Designing a minibinder against a bacterial SWIM-type domain-containing protein

The target is a SWIM-type domain-containing protein from bacteria.

Target sequence: MVAENKPRAAFAIVTVVLPGPDKKRRPTPYMFRVTYRNPNPSEPGCVMTWTVTGGREEYQIAAERASDGHLNWHCTCPDAVYNGENRSAYCCKHIHGLQALMETTGNPVRRERAVA

Starting binder sequence: SNIIRNILRLMILADNEGMSVEEIRRYARRFADAGYEFDMHFEIDGRIYTFIVRDGRVVVRAN

Modelled complex:
């Protein structure tokens, strides 16, 4: 009944503490929940999307496989949303904000806040 | 050292290719060794497992 070595994540949720959206950058728990999974993820195109909660607004992140195989990352604001602007990954400020948070540590994030 | 992207890559890998609880724990150990702290929740074979990455260790709990 159960495959011997074969489990697959049907759900994946990650909770991680990051500097928050407030000017004080208080440690804030963010939750990343899988919302789409491409059954053919090795081909160019969207591989997976997530919703992100914990900040001021709910966002979506998408991983897109480029034709050379590397992953491009996109962020959309749920409020900007249902509009078709997603073709340009326009929520640059949201992508920059999230990437900037990740990169400001310069090193792995610890229990400590990511303080420059 | 982009922790978020690497965690999301782990989620991609686990979904696309399948990973056992032990394989996920082993992968998560790399984050623990690097000093990262976070929790992951995976549903594997209809059961939810929580991987707690904290204090340089990975604790696995089935719920």
């Amino acid at each position: 009944m159960v495959a011997e070595n074969k489990p697959r994540a049907a759900f994946a949720i990650v909770t991680v503490v990051l500097p928050g959206p407030d000017k004080k950058r208080r440690p804030t728990p963010y939750m990343f929940r899988v919302t789409y999974r491409n059954p053919n993820p090795s081909e160019p195109g969207c591989v997976m999307t997530w919703t992100v909660t914990g900040g001021r607004e709910e966002y979506q992140i998408a991983a897109e496989r480029a034709s050379d195989g590397h992953l491009n990352w996109h962020c959309t604001c749920p409020d900007a949303v249902y509009n078709g602007e997603n073709r340009s990954a326009y929520c640059c400020k949201h992508i920059h904000g999230l990437q900037a948070l990740m990169e400001t540590t310069g090193n792995p994030v610890r229990r400590e806040r990511a303080v420059a | 050292s982009n922790i978020i992207r690497n965690i999301l890559r782990l989620m991609i890998l686990a979904d696309n290719e399948g990973m056992s609880v032990e394989e996920i724990r082993r992968y998560a150990r790399r984050f623990a060794d690097a000093g990262y702290e976070f929790d992951m929740h995976f549903e594997i074979d209809g059961r939810i497992y929580t991987f707690i990455v904290r204090d340089g260790r990975v604790v696995v709990r089935a719920n």

All structures and binding effects described here are predicted by computation, and none has been measured.

1. What does L8W/H41F do to the starting design? The candidate ranks far worse, and no reliable complex is predicted. In the starting binder, Leu8 on the first helix nestles among target Phe32, Trp50, Ile61 and Trp73, while His41 on the first strand pairs with target Ile13. Tryptophan may be too bulky for the hydrophobic pocket that leucine fills, although the two mutations are not tested separately.

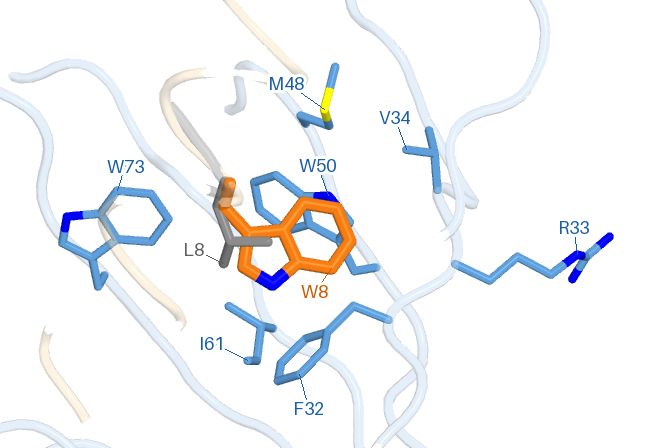
L8W is laid onto the earlier pose near target Phe32, Trp50, Ile61 and Trp73, with the old side chain gray, the new one orange and target residues blue. Dashes in these pictures mark polar contacts in a single prediction; the text goes by what most predictions agree on, which may be fewer bonds.

2. How does I12Y/F38M compare with the starting design? It ranks far better and becomes the running best. On the binder's first helix, Ile12 touches target Val47, Met48 and Trp50, whereas Tyr12 meets Trp50 and Leu71 and hydrogen-bonds to Arg65. Tyrosine plausibly suits a hydrophobic patch with a polar rim. On the binder's strand, Met38 covers target Val16 just as phenylalanine does. The whole binder also shifts, bringing its Ile7 against target Val16 and Phe32, so neither mutation can take sole credit.

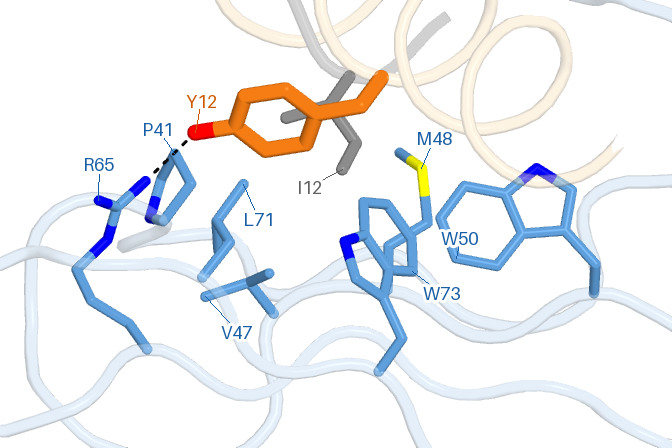
I12Y is shown with target Val47, Met48, Trp50, Arg65 and Leu71.

3. What follows when E23D/M38R is added to the running best? The predicted effect is strongly negative, with no dependable placement of the binder. Its Glu23, on the second helix, ordinarily forms a salt bridge with target Lys6, and its Met38 rests on target Val16. The shorter aspartate may not reach the lysine, and arginine would put a charge against a nonpolar side chain.

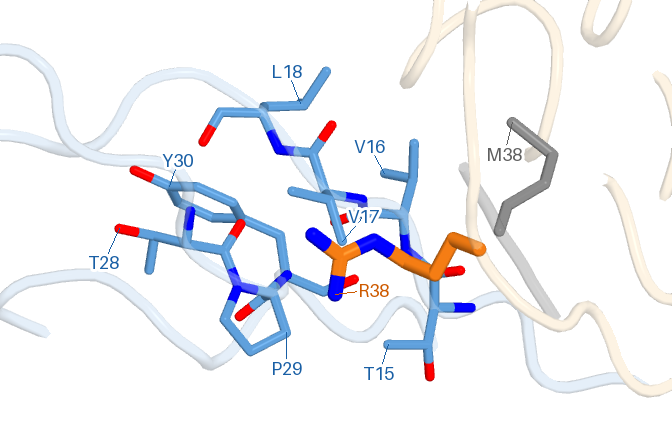
M38R is overlaid on the earlier pose beside target Thr15, Val16, Val17 and Leu18.

4. Where does N2Q/H41F rank? It ranks worse than the running best. Binder position 2, in the opening loop, makes no lasting contact as either asparagine or glutamine. Binder Phe41 keeps the backbone hydrogen bond from His41 to target Ile13 and adds packing against that residue, so the contacts do not explain the decline.

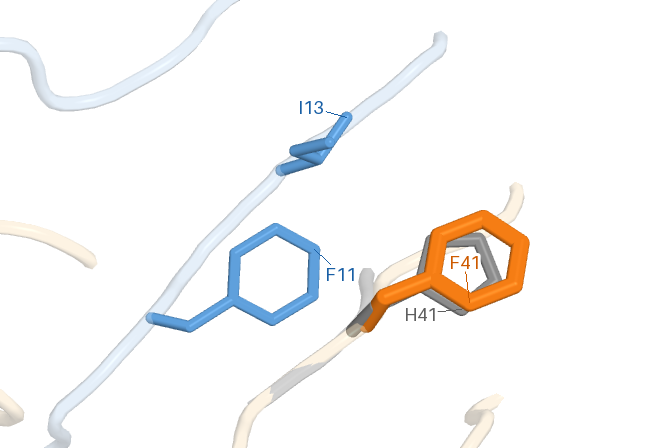
H41F appears beside target Phe11 and Ile13.

5. How does S1Y/M40D fare? This candidate ranks far worse and yields no trustworthy bound structure. Ser1, at the binder's tip, has no steady partner to lose, but Met40 on its first strand lies against target Val14. The likelier cause is therefore aspartate, whose charge would be costly to bury against valine.

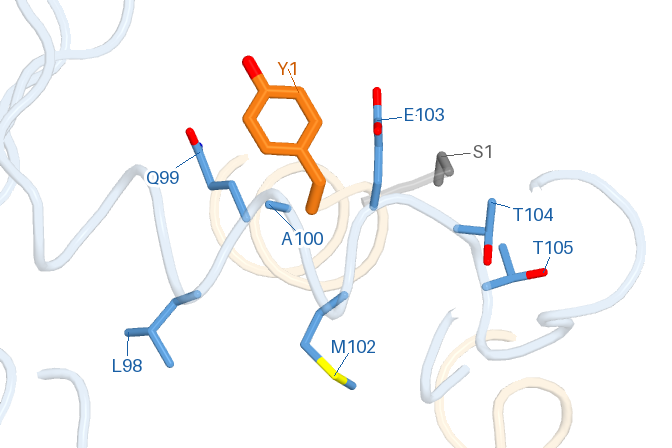
S1Y is placed on the earlier pose near target Leu98, Gln99, Met102 and Glu103.

6. What is the effect of E23D/M40R? The predicted effect is sharply negative, and the binder has no convincing position on the target. At stake are the salt bridge from binder Glu23 to target Lys6 and the packing of binder Met40 on target Val14. Both charges at position 40 now accompany large losses, which suggests a need for a nonpolar residue, though each comes with a second mutation.

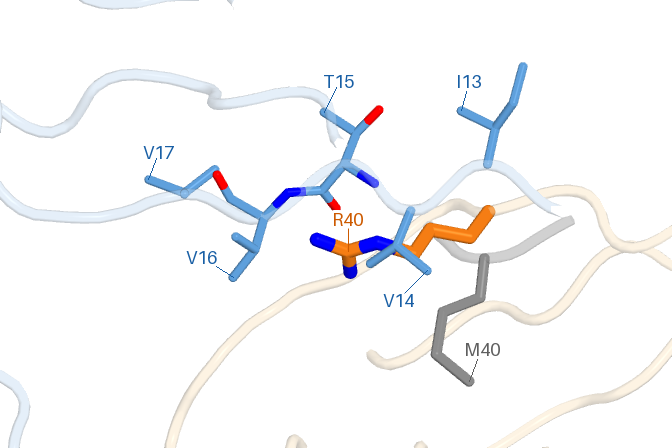
M40R is superimposed on the earlier pose alongside target Ile13, Val14, Thr15 and Val16.

7. What happens with S1M/N16E? The candidate ranks worse. Binder position 1 still has no stable contact, and Glu16, at the end of the first helix, touches target Pro41 as Asn16 does. The new negative charge may be unwelcome there, but the unchanged contacts offer no clear reason.

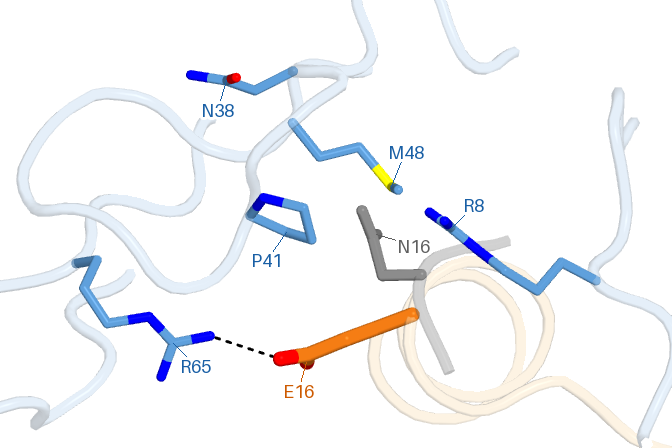
N16E is drawn with target Arg8, Asn38, Pro41 and Arg65.

8. How does I3V/Y12K compare with the running best? It ranks far worse, and its bound arrangement cannot be predicted with confidence. Valine shortens the binder side chain that reaches target Leu18. Lysine removes the binder ring that meets target Trp50 and Leu71, and would put a positive charge near target Arg65 in place of a hydrogen bond. That second change seems the more disruptive.

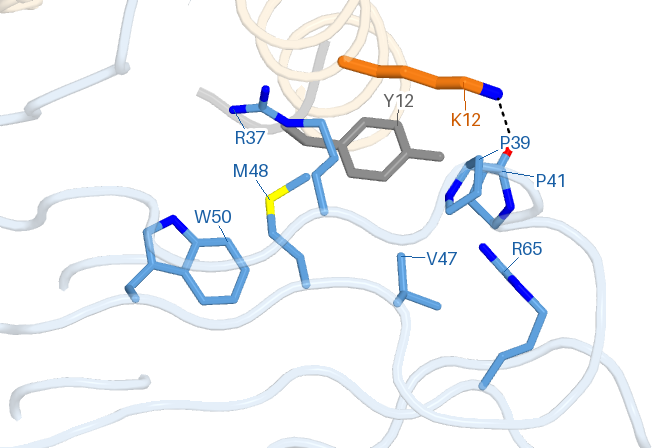
Y12K is set on the earlier pose among target Val47, Met48, Trp50 and Arg65.

9. What does D15M/S20W do? The predicted effect is positive, and both mutations join the running best. On the binder's first helix, Asp15 forms a salt bridge with target Arg37 and touches Met48. Met15 gives up that charge pairing but still contacts both residues, and also reaches target Ala9, Phe11, Ala12 and Val34. In the following binder loop, Trp20 lies along target Asn5, Lys6 and Pro7, where serine has no lasting contact. Burying more nonpolar surface at either site could account for the gain.

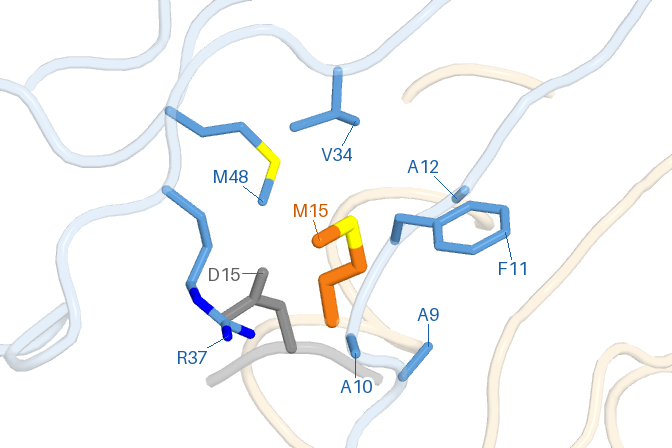
D15M is shown amid target Ala9, Phe11, Ala12, Val34, Arg37 and Met48.

10. Where does M11W/E37D stand? It ranks far worse than the running best. Met11, on the binder's first helix, sits against target Ala12, Ile13, Val14, Phe32 and Trp50. Tryptophan keeps these and adds target Arg33 and Val34, but binder Ile7 and Leu8 both lose target Phe32. Binder Asp37 preserves the strand pairing of Glu37 with target Val17, so the likelier problem is a large ring crowding its neighbors out of position.

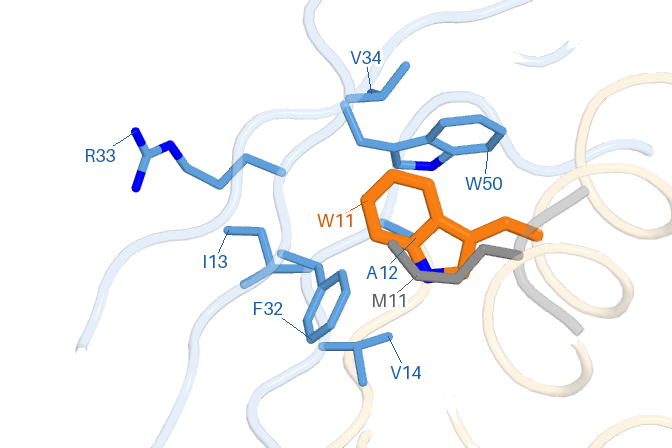
M11W is pictured with target Ala12, Val14, Phe32, Arg33, Val34 and Trp50.

11. What comes of G18Y/E43F? The predicted effect is strongly negative. In the running best, loop residue Gly18 only grazes target Lys6, Pro7 and Arg8, while strand residue Glu43 makes backbone hydrogen bonds with target Ala10 and Phe11. In the candidate the binder shifts, and neither new residue holds a contact. Tyrosine may not fit a loop shaped around glycine, or phenylalanine may disturb the end of the strand pairing.

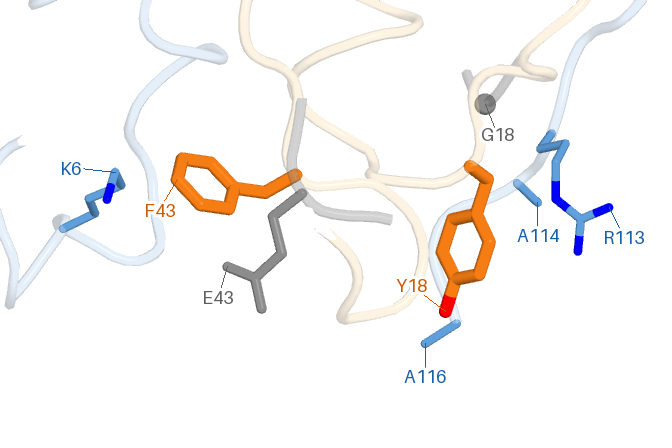
G18Y/E43F is shown with the old binder laid onto the new pose, along with target Lys6, Arg113, Ala114 and Ala116.

12. How does Y12I/E37D fare? The predicted effect is roughly neutral, and the running best stays as it is. Binder Ile12 lacks the tyrosine's hydrogen bond to target Arg65 and its contacts with Val47, Leu71 and Met102, but keeps Trp50 and picks up Met48 and Trp73. Binder Asp37 again pairs with target Val17. Either hydrophobic residue seems workable at position 12 here, which cautions against crediting tyrosine alone for the gain in candidate 2.

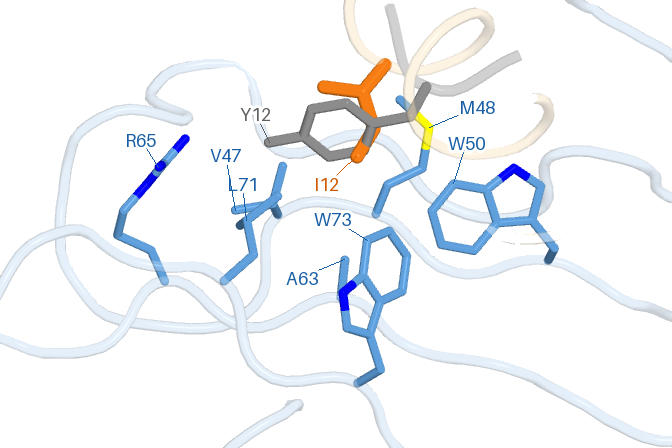
Y12I appears with target Met48, Trp50, Arg65, Leu71 and Trp73.

13. What is the result of R9P/D39E? The candidate ranks worse. Binder Arg9 hydrogen-bonds to the backbone of target Leu101 and Thr104, whereas Pro9 only rests against target Leu98 and Met102. Proline also lacks the amide hydrogen needed in the middle of a helix. Since binder Glu39 retains the backbone pairing of Asp39 with target Thr15, proline is the more probable cause.

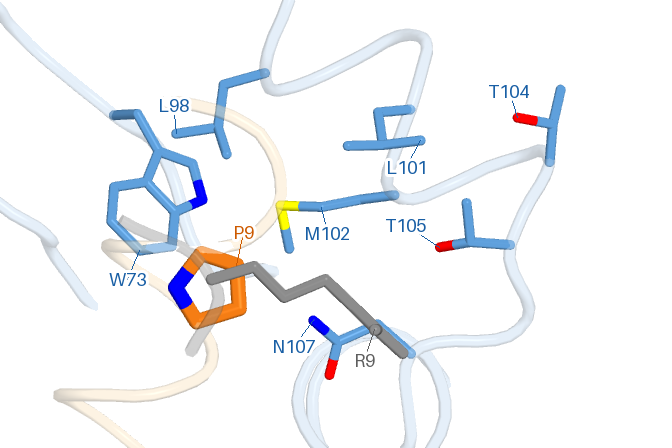
R9P is drawn near target Leu98, Leu101, Met102 and Thr104.

14. How does I4P/W20S compare with the running best? Its predicted effect is negative. Near the start of the binder's first helix, Ile4 contacts target Leu18, Phe32 and Ala116, while proline meets Leu101 and Met102 instead. Returning binder position 20 to serine removes the packing along target Asn5, Lys6 and Pro7. Either loss could matter, so the value of Trp20 alone remains unsettled.

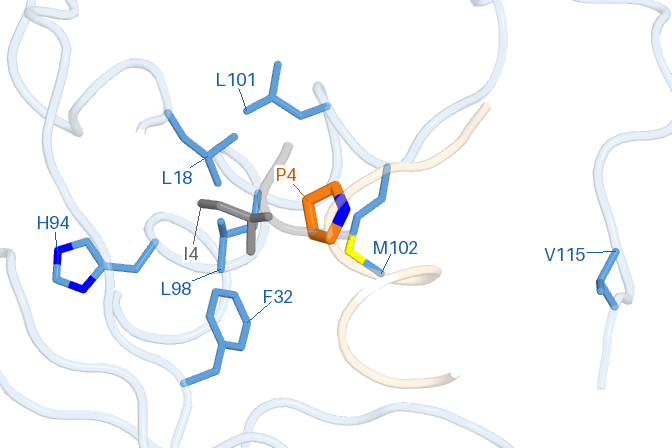
I4P is shown with target Leu18, Phe32, Leu101 and Met102.

15. What does R5E/L13P bring? It ranks far worse, with no credible model of the complex. Binder Arg5 normally donates a hydrogen bond to the backbone of target His96 and lies against Gly97 and Leu98, and a glutamate side chain cannot supply that bond. Binder Leu13 only brushes target Met102, but proline there could break the helix that carries much of the interface.

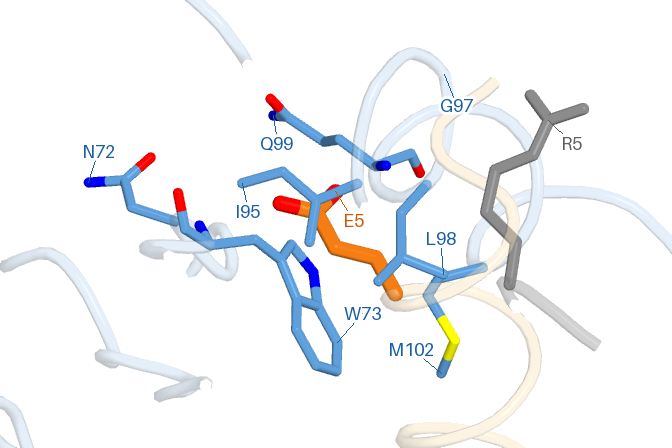
R5E is overlaid on the earlier pose near target Trp73, Ile95, Gly97 and Leu98.

16. Where does D39N/M40L rank? It comes out about level with the running best and is not carried forward. Binder Asn39 keeps the backbone hydrogen bond to target Thr15, which needs no side-chain charge. Binder Leu40 takes over the methionine's contact with target Val14. Set beside the aspartate and arginine candidates, this supports the inference that position 40 needs hydrophobic character more than methionine itself.

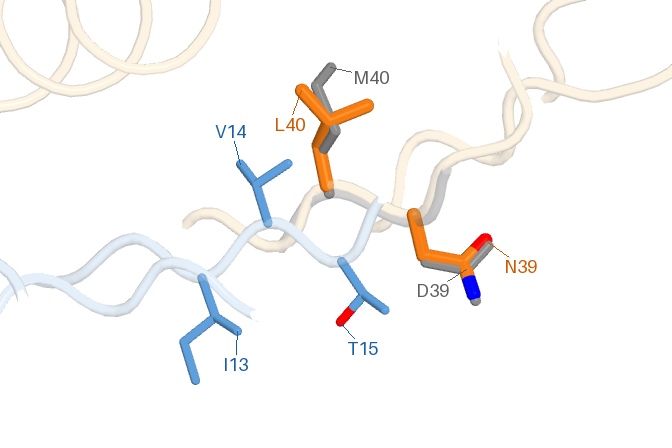
D39N/M40L is pictured alongside target Ile13, Val14 and Thr15.

17. What happens with M11F/Y36R? The predicted effect is negative. Binder Phe11 keeps the methionine's partners and adds target Val34, but the binder shifts and its Ile7 loses target Phe32, as it does with tryptophan at position 11. In the loop before the binder's strand, Tyr36 packs against target Leu18 and Val109, while Arg36 merely skims Leu18. Crowding at position 11 and lost packing at position 36 are both plausible causes.

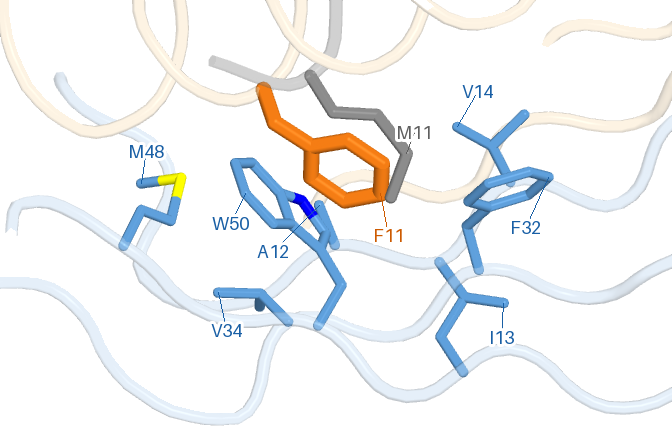
M11F is drawn among target Ala12, Val14, Phe32, Val34 and Trp50.

The best design overall is candidate 9, which carries I12Y/D15M/S20W/F38M. It ranks far better than the start, and its interface is predicted with confidence.

Final binder sequence: SNIIRNILRLMYLAMNEGMWVEEIRRYARRFADAGYEMDMHFEIDGRIYTFIVRDGRVVVRAN

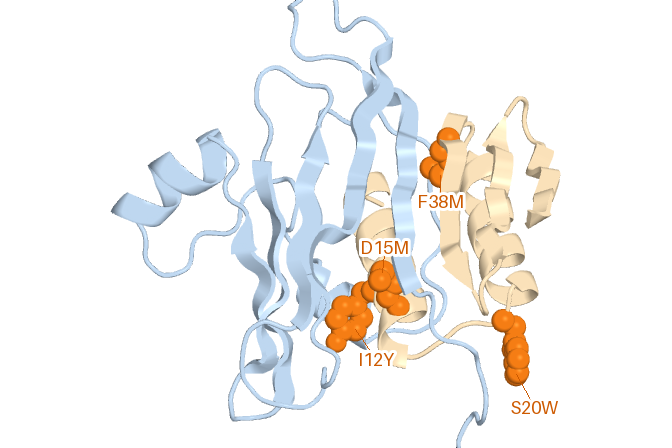
The whole final complex is shown with the target pale blue, the binder pale orange and the side chains that differ from the start as orange spheres.

The predictions favor a binder that grips this target with a helix and a strand. On the helix, binder Ile4, Ile7, Leu8, Met11, Tyr12 and Met15 cover a hydrophobic surface centered on target Phe32 and Trp50. Positions 8 and 11 appear to need medium-sized, nonaromatic side chains, while position 12 accepts tyrosine or isoleucine. Methionine at 15 and tryptophan at 20 are favored as a pair, and binder Arg5 and Arg9 add hydrogen bonds to the target backbone.

Along the strand, binder positions 37, 39, 41 and 43 pair through their backbones with the target stretch from Val17 back to Ala10, and conservative mutations at 37 and 39 seem tolerated. Between them, binder positions 38 and 40 favor nonpolar side chains facing target Val16 and Val14.

Because the mutations come in pairs, these preferences remain inferences. Within that limit, the predictions favor avoiding charges at binder positions 12, 38 and 40, aromatic rings at 8 and 11, proline in the first helix, and bulky replacements for Gly18 and Glu43 together. They also favor leaving binder Glu23 in place to pair with target Lys6.